Client: The chemical problem here is a mixed surface. Strands and loops put greasy and aromatic side chains beside glycines, serines, a histidine and several charged groups, mostly positive. A binder has to cover the greasy parts without leaving the charges unanswered. The target is a carboxypeptidase regulatory-like domain-containing protein from Gemmataceae, and the binder is a 64-residue minibinder built from three helices.

Target sequence: MNKLAFSTAAVLALSCASCGDTNRIYPVSGRVTYHGAPAAGATVFFYRQGGDPVNEHSVMGIVREDGSFELVCGSLGTGAPPGEYDVAIEWKPVSGQSKGRPQHGPDKLKGRYADPKRPGFRVTIKPERNVLAPFEVGD
Starting binder sequence: PSVEELDEKADEVFERLRDNDNKEEQLRMINSMLLELYDFKDGSPEVQYMKKILLWEKYKVLNQ

Computed backbone of the complex, before any changes:
Amino acid sequence: MNKLAFSTAAVLALSCASCGDTNRIYPVSGRVTYHGAPAAGATVFFYRQGGDPVNEHSVMGIVREDGSFELVCGSLGTGAPPGEYDVAIEWKPVSGQSKGRPQHGPDKLKGRYADPKRPGFRVTIKPERNVLAPFEVGD
Amino acid sequence: PSVEELDEKADEVFERLRDNDNKEEQLRMINSMLLELYDFKDGSPEVQYMKKILLWEKYKVLNQ
Repeated sequence: MNKLAFSTAAVLALSCASCGDTNRIYPVSGRVTYHGAPAAGATVFFYRQGGDPVNEHSVMGIVREDGSFELVCGSLGTGAPPGEYDVAIEWKPVSGQSKGRPQHGPDKLKGRYADPKRPGFRVTIKPERNVLAPFEVGD
Repeated sequence: PSVEELDEKADEVFERLRDNDNKEEQLRMINSMLLELYDFKDGSPEVQYMKKILLWEKYKVLNQ
């Protein structure tokens, strides 16, 4: 009797993964603070471990004035697929506009959190509504 | 299509977004452009940047 063969395994190591679950997205919210204050205007980028950034929809959020954010996933809608994510954060205030495109100034965090290859934060997104622990950023 | 052609289309989308107050139309234009970029299947920094700024705009419209 081999659970791995045809159960949830989904298709990989044996199917392990819930291939169907990776096609669904679930609500994800969180907060970003800088020295205890809302990091309003910062952007969070979620990079799924093992994902292919060329073929996958981007997962990101923008921090509101109260410090909260909600994720959006490409053209799919609000939320993110379940999985393990490395989180990068940039805080580049809008400094102007060119041809209707916003122009952003330098990162107020000086790139400290912006490298997905050296992530300061890692989270797990579950196949349910997710409320993440706050991300505390600093100098 | 080439990266340059997609960039020109994205410019047109951003200009039209400034002239349009209808949230549903704004989302439709943004989503259509995003789908073209994802279907292009190009990992270049230019294409990835276009996806990023369009998703930023989508977020603004959705949460505005």

What should a reader keep in mind?

Consultant: Every structure and every outcome we discuss is computed, not measured, so an experiment could disagree. The starting design also has no pose the prediction trusts, so contacts can't explain changes made directly to it.

Client: The first candidate carries F14L in helix 1, L35T in helix 2 and K52N in helix 3. An aromatic ring becomes a smaller aliphatic group, a greasy side chain becomes polar, and a positive charge disappears. How does it fare?

Consultant: It is a poorer predicted binder than the starting design, which stays the current lead. Neither version has a trusted pose, so the cause stays open, and the three changes can't be separated.

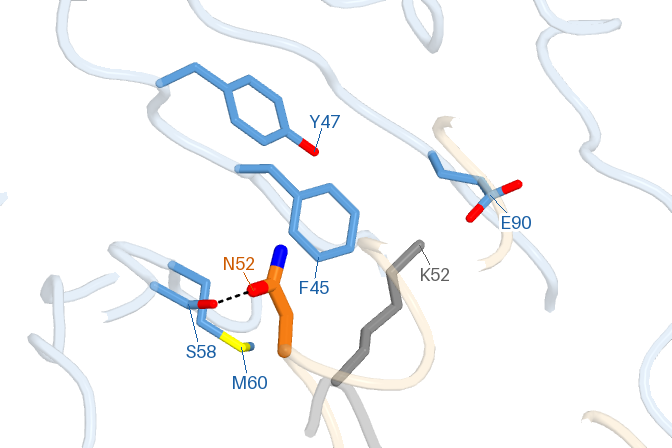
Close-up of the binder's K52N, with the old side chain in gray, the new one in orange and the target's F45, Y47, S58, M60 and E90 in blue. Dashes in these pictures mark polar contacts in a single prediction; the discussion ignores those that don't recur across predictions.

Client: Back to the starting design, now with F14Y in helix 1, N20T in the loop after it and Y38W in helix 2. The first adds a hydroxyl to a ring, the second swaps one small polar group for another, and the third enlarges an aromatic side chain.

Consultant: As a predicted binder it is about level with the current lead, which doesn't change. There is still no dependable pose, so we can't tell whether the changes do nothing or offset one another.

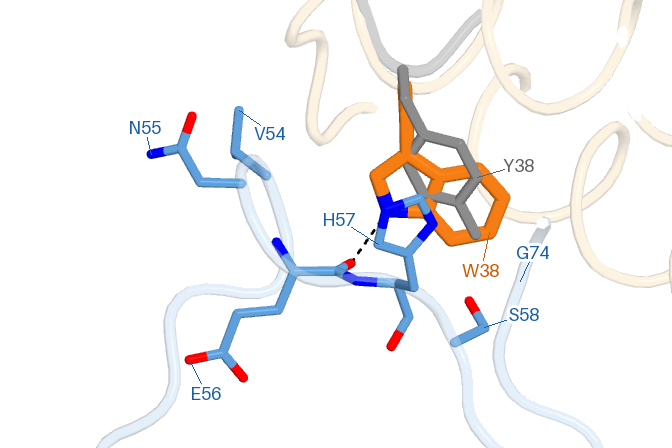
Close-up of the binder's Y38W, with the target's V54, N55, E56, H57, S58 and G74.

Client: The next candidate has R18S in helix 1, with W56L and K58T in helix 3. Two positive charges go, and a large aromatic side chain becomes a smaller greasy one.

Consultant: No clear difference in predicted binding, so the starting design remains the current lead. Without a reliable placement on the target, we can't say what any of these side chains meets.

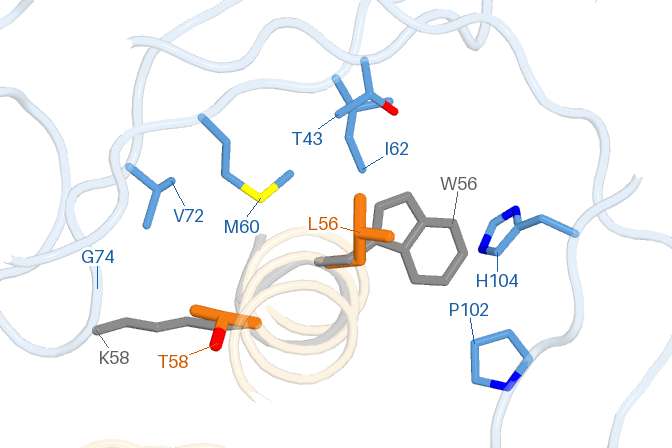
Close-up of the binder's W56L and K58T, with the target's T43, M60, I62, V72, G74, P102 and H104.

Client: Now a single change, L34D in helix 2, which puts a negative charge where a greasy side chain was.

Consultant: This one, too, is roughly equal to the current lead as a predicted binder, and it isn't carried forward. That is a drastic swap in chemistry, but with no trusted pose the result says little about position 34.

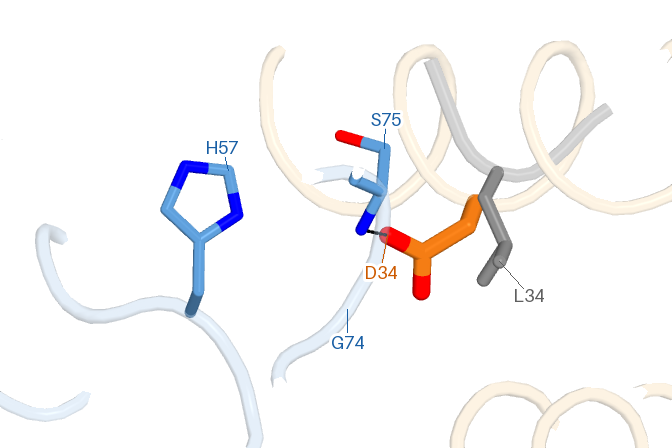
Close-up of the binder's L34D, with the target's H57, G74 and S75.

Client: F14Y returns, this time with K41L in the loop between helices 2 and 3. The lysine's charge gives way to a greasy side chain.

Consultant: The pair is a poorer predicted binder, and the starting design stays in place. F14Y also sits in the earlier candidate that came out level, so K41L is the likelier culprit. That is only a suspicion, since K41L is never seen alone and no contacts are available.

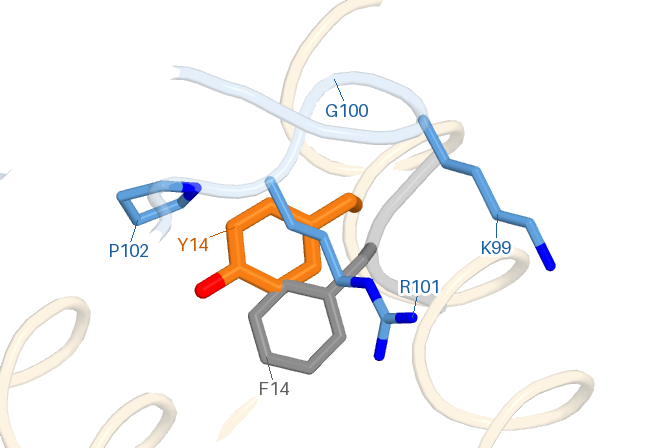
Close-up of the binder's F14Y, with the target's K99, G100, R101 and P102.

Client: What about R18M in helix 1 with L35Q in helix 2? One position loses a positive charge, and the other turns from greasy to polar.

Consultant: Together they make a better predicted binder, so R18M/L35Q becomes the current lead. It also has the first usable pose: M18 lies against the target's G100, and Q35 hydrogen-bonds to the target's S75. An uncharged side chain may suit position 18 because the target is itself positive nearby, at K99 and R101. The two changes share the credit.

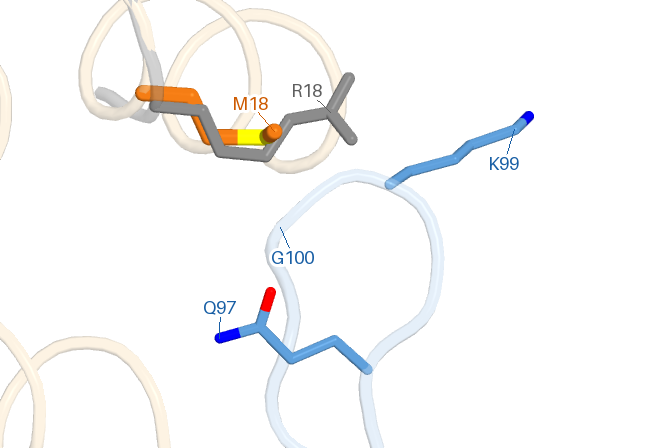
Close-up of the binder's R18M, with the target's Q97, K99 and G100.

Client: On that lead, the next candidate has F14M in helix 1 and I53R in helix 3. A ring becomes a flexible chain, and a greasy side chain becomes a positive one.

Consultant: It is a poorer predicted binder, and the lead stands. Before the changes, F14 rests on the target's G100 and R101, and I53 also touches R101. Afterwards the trusted pose is gone. An arginine at 53 would bring positive charge close to the target's R101, which probably hurts, but F14M may contribute as well.

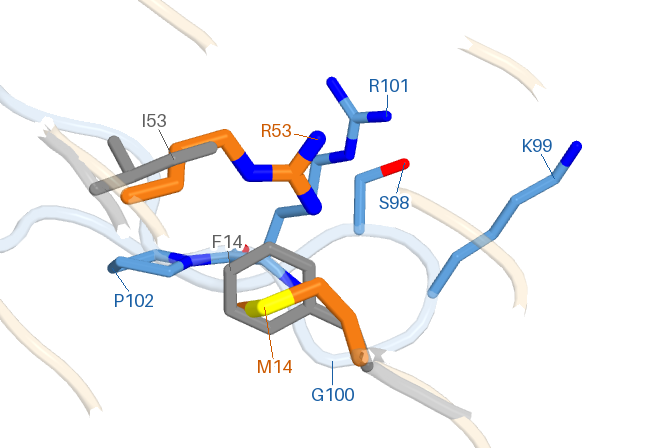
Close-up of the binder's F14M and I53R, with the variant laid onto the earlier design's pose and the target's S98, K99, G100, R101 and P102.

Client: L34K in helix 2 and N63F near the end of helix 3 come next. One adds a charge, and the other trades a polar side chain for a greasy ring.

Consultant: A much poorer predicted binder, so nothing carries over. In the lead, L34 sits against the target's S75 and N63 hydrogen-bonds to the target's R64. Phenylalanine's side chain can't make that hydrogen bond, which may be part of the loss. The new design has no reliable pose, and the two effects can't be told apart.

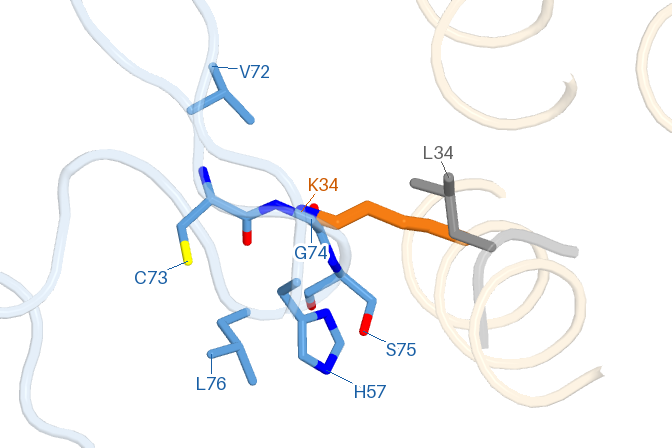
Close-up of the binder's L34K, with the variant laid onto the earlier design's pose and the target's H57, V72, C73, G74, S75 and L76.

Client: Now three at once: Y38W in helix 2, G43Q in the following loop and K52V in helix 3. The aromatic side chain grows, a bare glycine gains a polar side chain, and a lysine becomes a small greasy residue.

Consultant: This is a far better predicted binder, and all three changes join the current lead. Y38 touches the target's E56, H57 and G74 and hydrogen-bonds to S58. W38 keeps a hydrogen bond to S58's backbone and spreads over S58, M60, V72, G74 and S75. K52 gives up a salt bridge with the target's E90, while V52 covers T43 and F45. Q43 makes only marginal contact, with V54 and H57. The wider greasy cover plausibly outweighs the lost salt bridge, but the whole pose shifts, so no single change earns the credit.

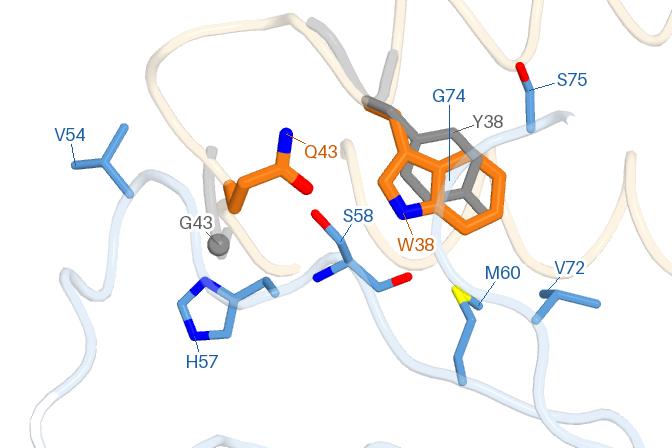
Close-up of the binder's Y38W and G43Q, with the old binder laid onto the new pose and the target's V54, H57, S58, M60, V72, G74 and S75.

Client: A single, seemingly mild change follows: L55M in helix 3, one greasy side chain for another.

Consultant: It is a much poorer predicted binder, and the lead is kept. L55 lies against the target's M60 and V72, and with M55 the trusted pose vanishes. The two side chains are so alike in size and greasiness that the contacts don't explain so large a drop.

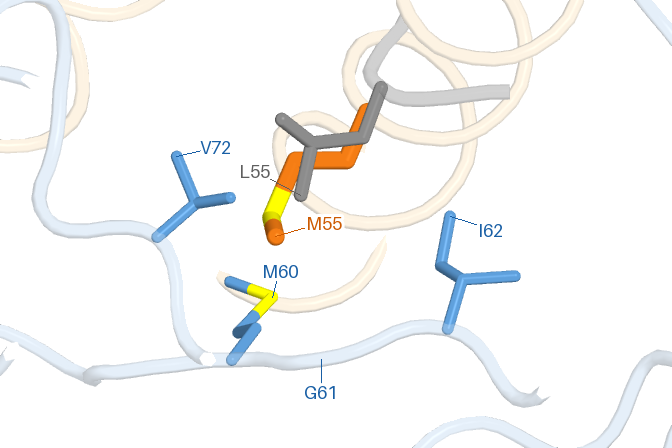
Close-up of the binder's L55M, with the target's M60, G61, I62 and V72.

Client: F14Y appears again, now with Q48I and W56Q, both in helix 3. Position 48 turns greasy, and position 56 swaps a large aromatic side chain for a polar one.

Consultant: There is little to choose between this predicted binder and the current lead, which stays. Y14 touches the same target residues as F14: G100, R101 and P102. I48 loses a hydrogen bond to the target's Y47 but still covers F45 and adds H57. Q56 keeps I62 and gives up G41 and V63. At position 14, keeping the aromatic ring probably preserves the contact; elsewhere, small gains and losses may cancel.

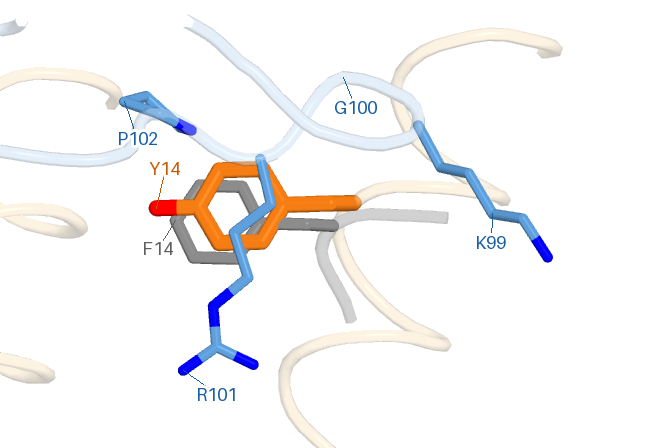
Close-up of the binder's F14Y, with the target's K99, G100, R101 and P102.

Client: And F14L with nothing else changed? The side chain stays greasy but loses its ring.

Consultant: Alone, it is a much poorer predicted binder, so F14 remains. The ring's contacts with the target's G100, R101 and P102 disappear along with the trusted pose. A flat aromatic face seems to suit this patch in a way leucine doesn't, which fits the tyrosine result.

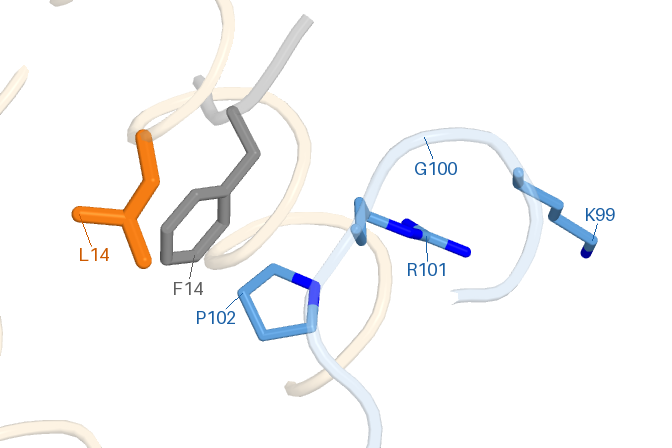
Close-up of the binder's F14L, with the target's K99, G100, R101 and P102.

Client: Another single change: I53D in helix 3, a greasy side chain replaced by a negatively charged one.

Consultant: A far better predicted binder, and I53D joins the current lead. I53 sits on the target's R101 and P102; D53 keeps P102 and gains a hydrogen bond to H104. Nearby, the binder's Y49 now hydrogen-bonds to the target's E90, and K51 does so to S58, while W56 and Y59 each lose a contact. An acidic side chain probably suits this histidine- and arginine-bearing edge better than a greasy one. Because the change stands alone, the gain belongs to it.

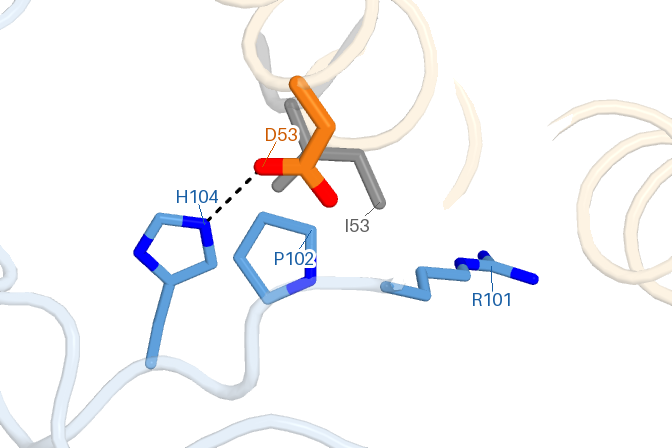
Close-up of the binder's I53D, with the target's R101, P102 and H104.

Client: From there, D11Y in helix 1 with Q35Y in helix 2. Two polar positions, one of them charged, become aromatic.

Consultant: The result is a much poorer predicted binder, and neither change is kept. D11 forms a salt bridge with the target's R101, which an uncharged tyrosine can't replace. Q35 has only a marginal contact with S75. Losing the salt bridge is the likelier harm, though the pair isn't separated and no trusted pose remains.

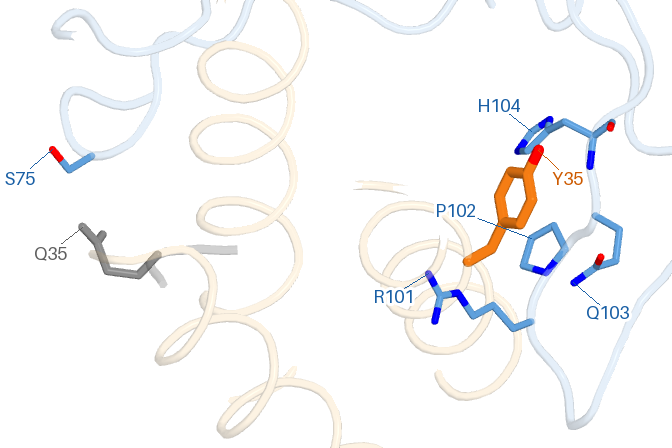
Close-up of the binder's Q35Y, with the variant laid onto the earlier design's pose and the target's S75, R101, P102, Q103 and H104.

Client: Next, Q43R in the loop, with Y49N and D53M in helix 3. These add a positive charge, remove a ring and remove a negative charge.

Consultant: It is a poorer predicted binder, so the lead holds. Q43's hydrogen bond to the target's S58 gives way to R43 resting on P53. Y49 touches F45, K92 and H104 and hydrogen-bonds to E90; N49 keeps only a hydrogen bond to H104. M53 still meets P102 and H104, but without D53's hydrogen bond. The lost polar links and aromatic cover probably matter together, even though W56 and Y59 each regain a contact.

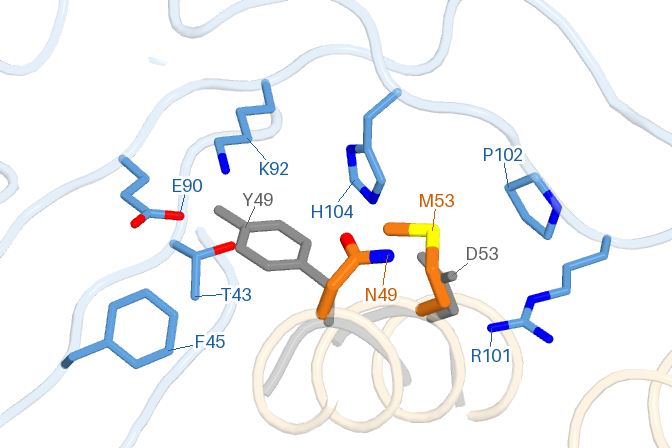
Close-up of the binder's Y49N and D53M, with the target's T43, F45, E90, K92, R101, P102 and H104.

Client: One more: W38E in helix 2, with W56Q and Y59V in helix 3. Three aromatic side chains go, and one is replaced by a negative charge.

Consultant: This is a much poorer predicted binder, and the current lead is unchanged. E38 still touches the target's S58 and G74 but loses V72. Q56 keeps I62 without V63, and V59 loses Y59's contact with R64. D53 gains a salt bridge with R101, evidently not enough to compensate. The shared loss of aromatic surface is the likely reason, with no way to rank the three.

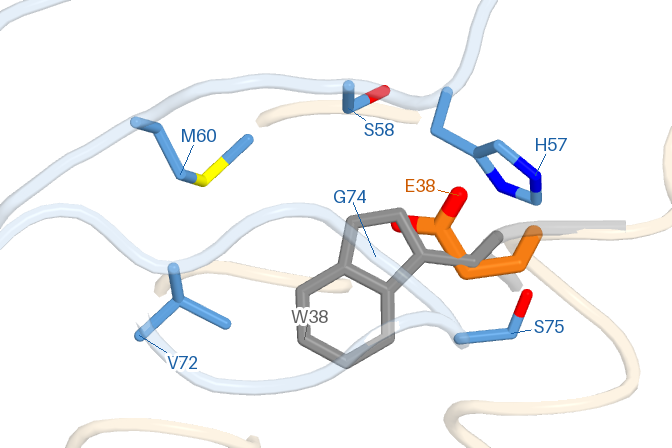
Close-up of the binder's W38E, with the target's H57, S58, M60, V72, G74 and S75.

Client: So which design is best overall?

Consultant: The lead set by I53D. It carries R18M, L35Q, Y38W, G43Q, K52V and I53D, is a far better predicted binder than the starting design, and has a confident predicted interface.

Final binder sequence: PSVEELDEKADEVFERLMDNDNKEEQLRMINSMLQELWDFKDQSPEVQYMKVDLLWEKYKVLNQ

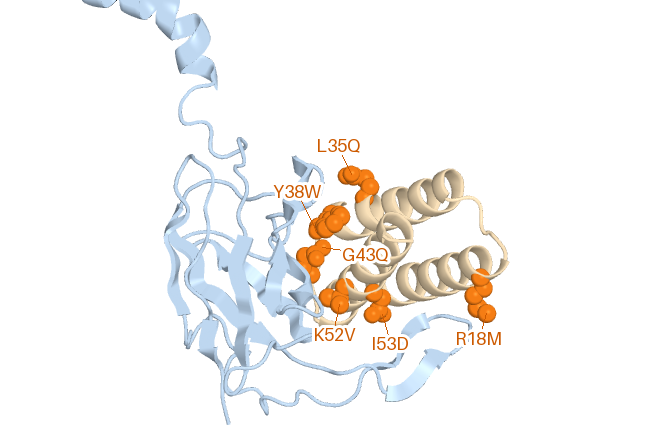
The whole final complex, with the target in pale blue, the binder in pale orange and the side chains that differ from the start as orange spheres.

Client: What does this target want from a binder?

Consultant: The predictions favor three things. First, helix 1 should answer the target's positive edge: acids at D7 and D11 for R101 and at E15 for K99, an aromatic ring at 14 over G100, R101 and P102, and an uncharged M18 beside them. Leucine at 14 is clearly disfavored; tyrosine looks tolerable, though one pair containing it does worse.

Second, the middle needs greasy cover: W38 over V72 and G74, L55 against M60, I62 and V72, and V52 on T43. Even methionine is disfavored at 55. The support for W38 and V52 comes from combined changes. W56 also covers I62 and V63, but its need is uncertain, since W56Q appears in both a level candidate and a much poorer one.

Third, the far edge rewards polar partners: D53 for H104, Y49 for E90 and H104, and Q43, Q48 and K51 for S58. Aspartate at 53 has the clearest support, as it beats isoleucine in a direct comparison, while arginine and methionine there appear only in poorer combinations.

Client: And what should be avoided?

Consultant: Positive charge at 53, loss of the ring at 14, and loss of the acid at 11, with the caution that D11Y is only seen alongside Q35Y. Stripping several aromatic side chains at once also looks costly. All of this is what the models expect; whether the final design really binds is unknown.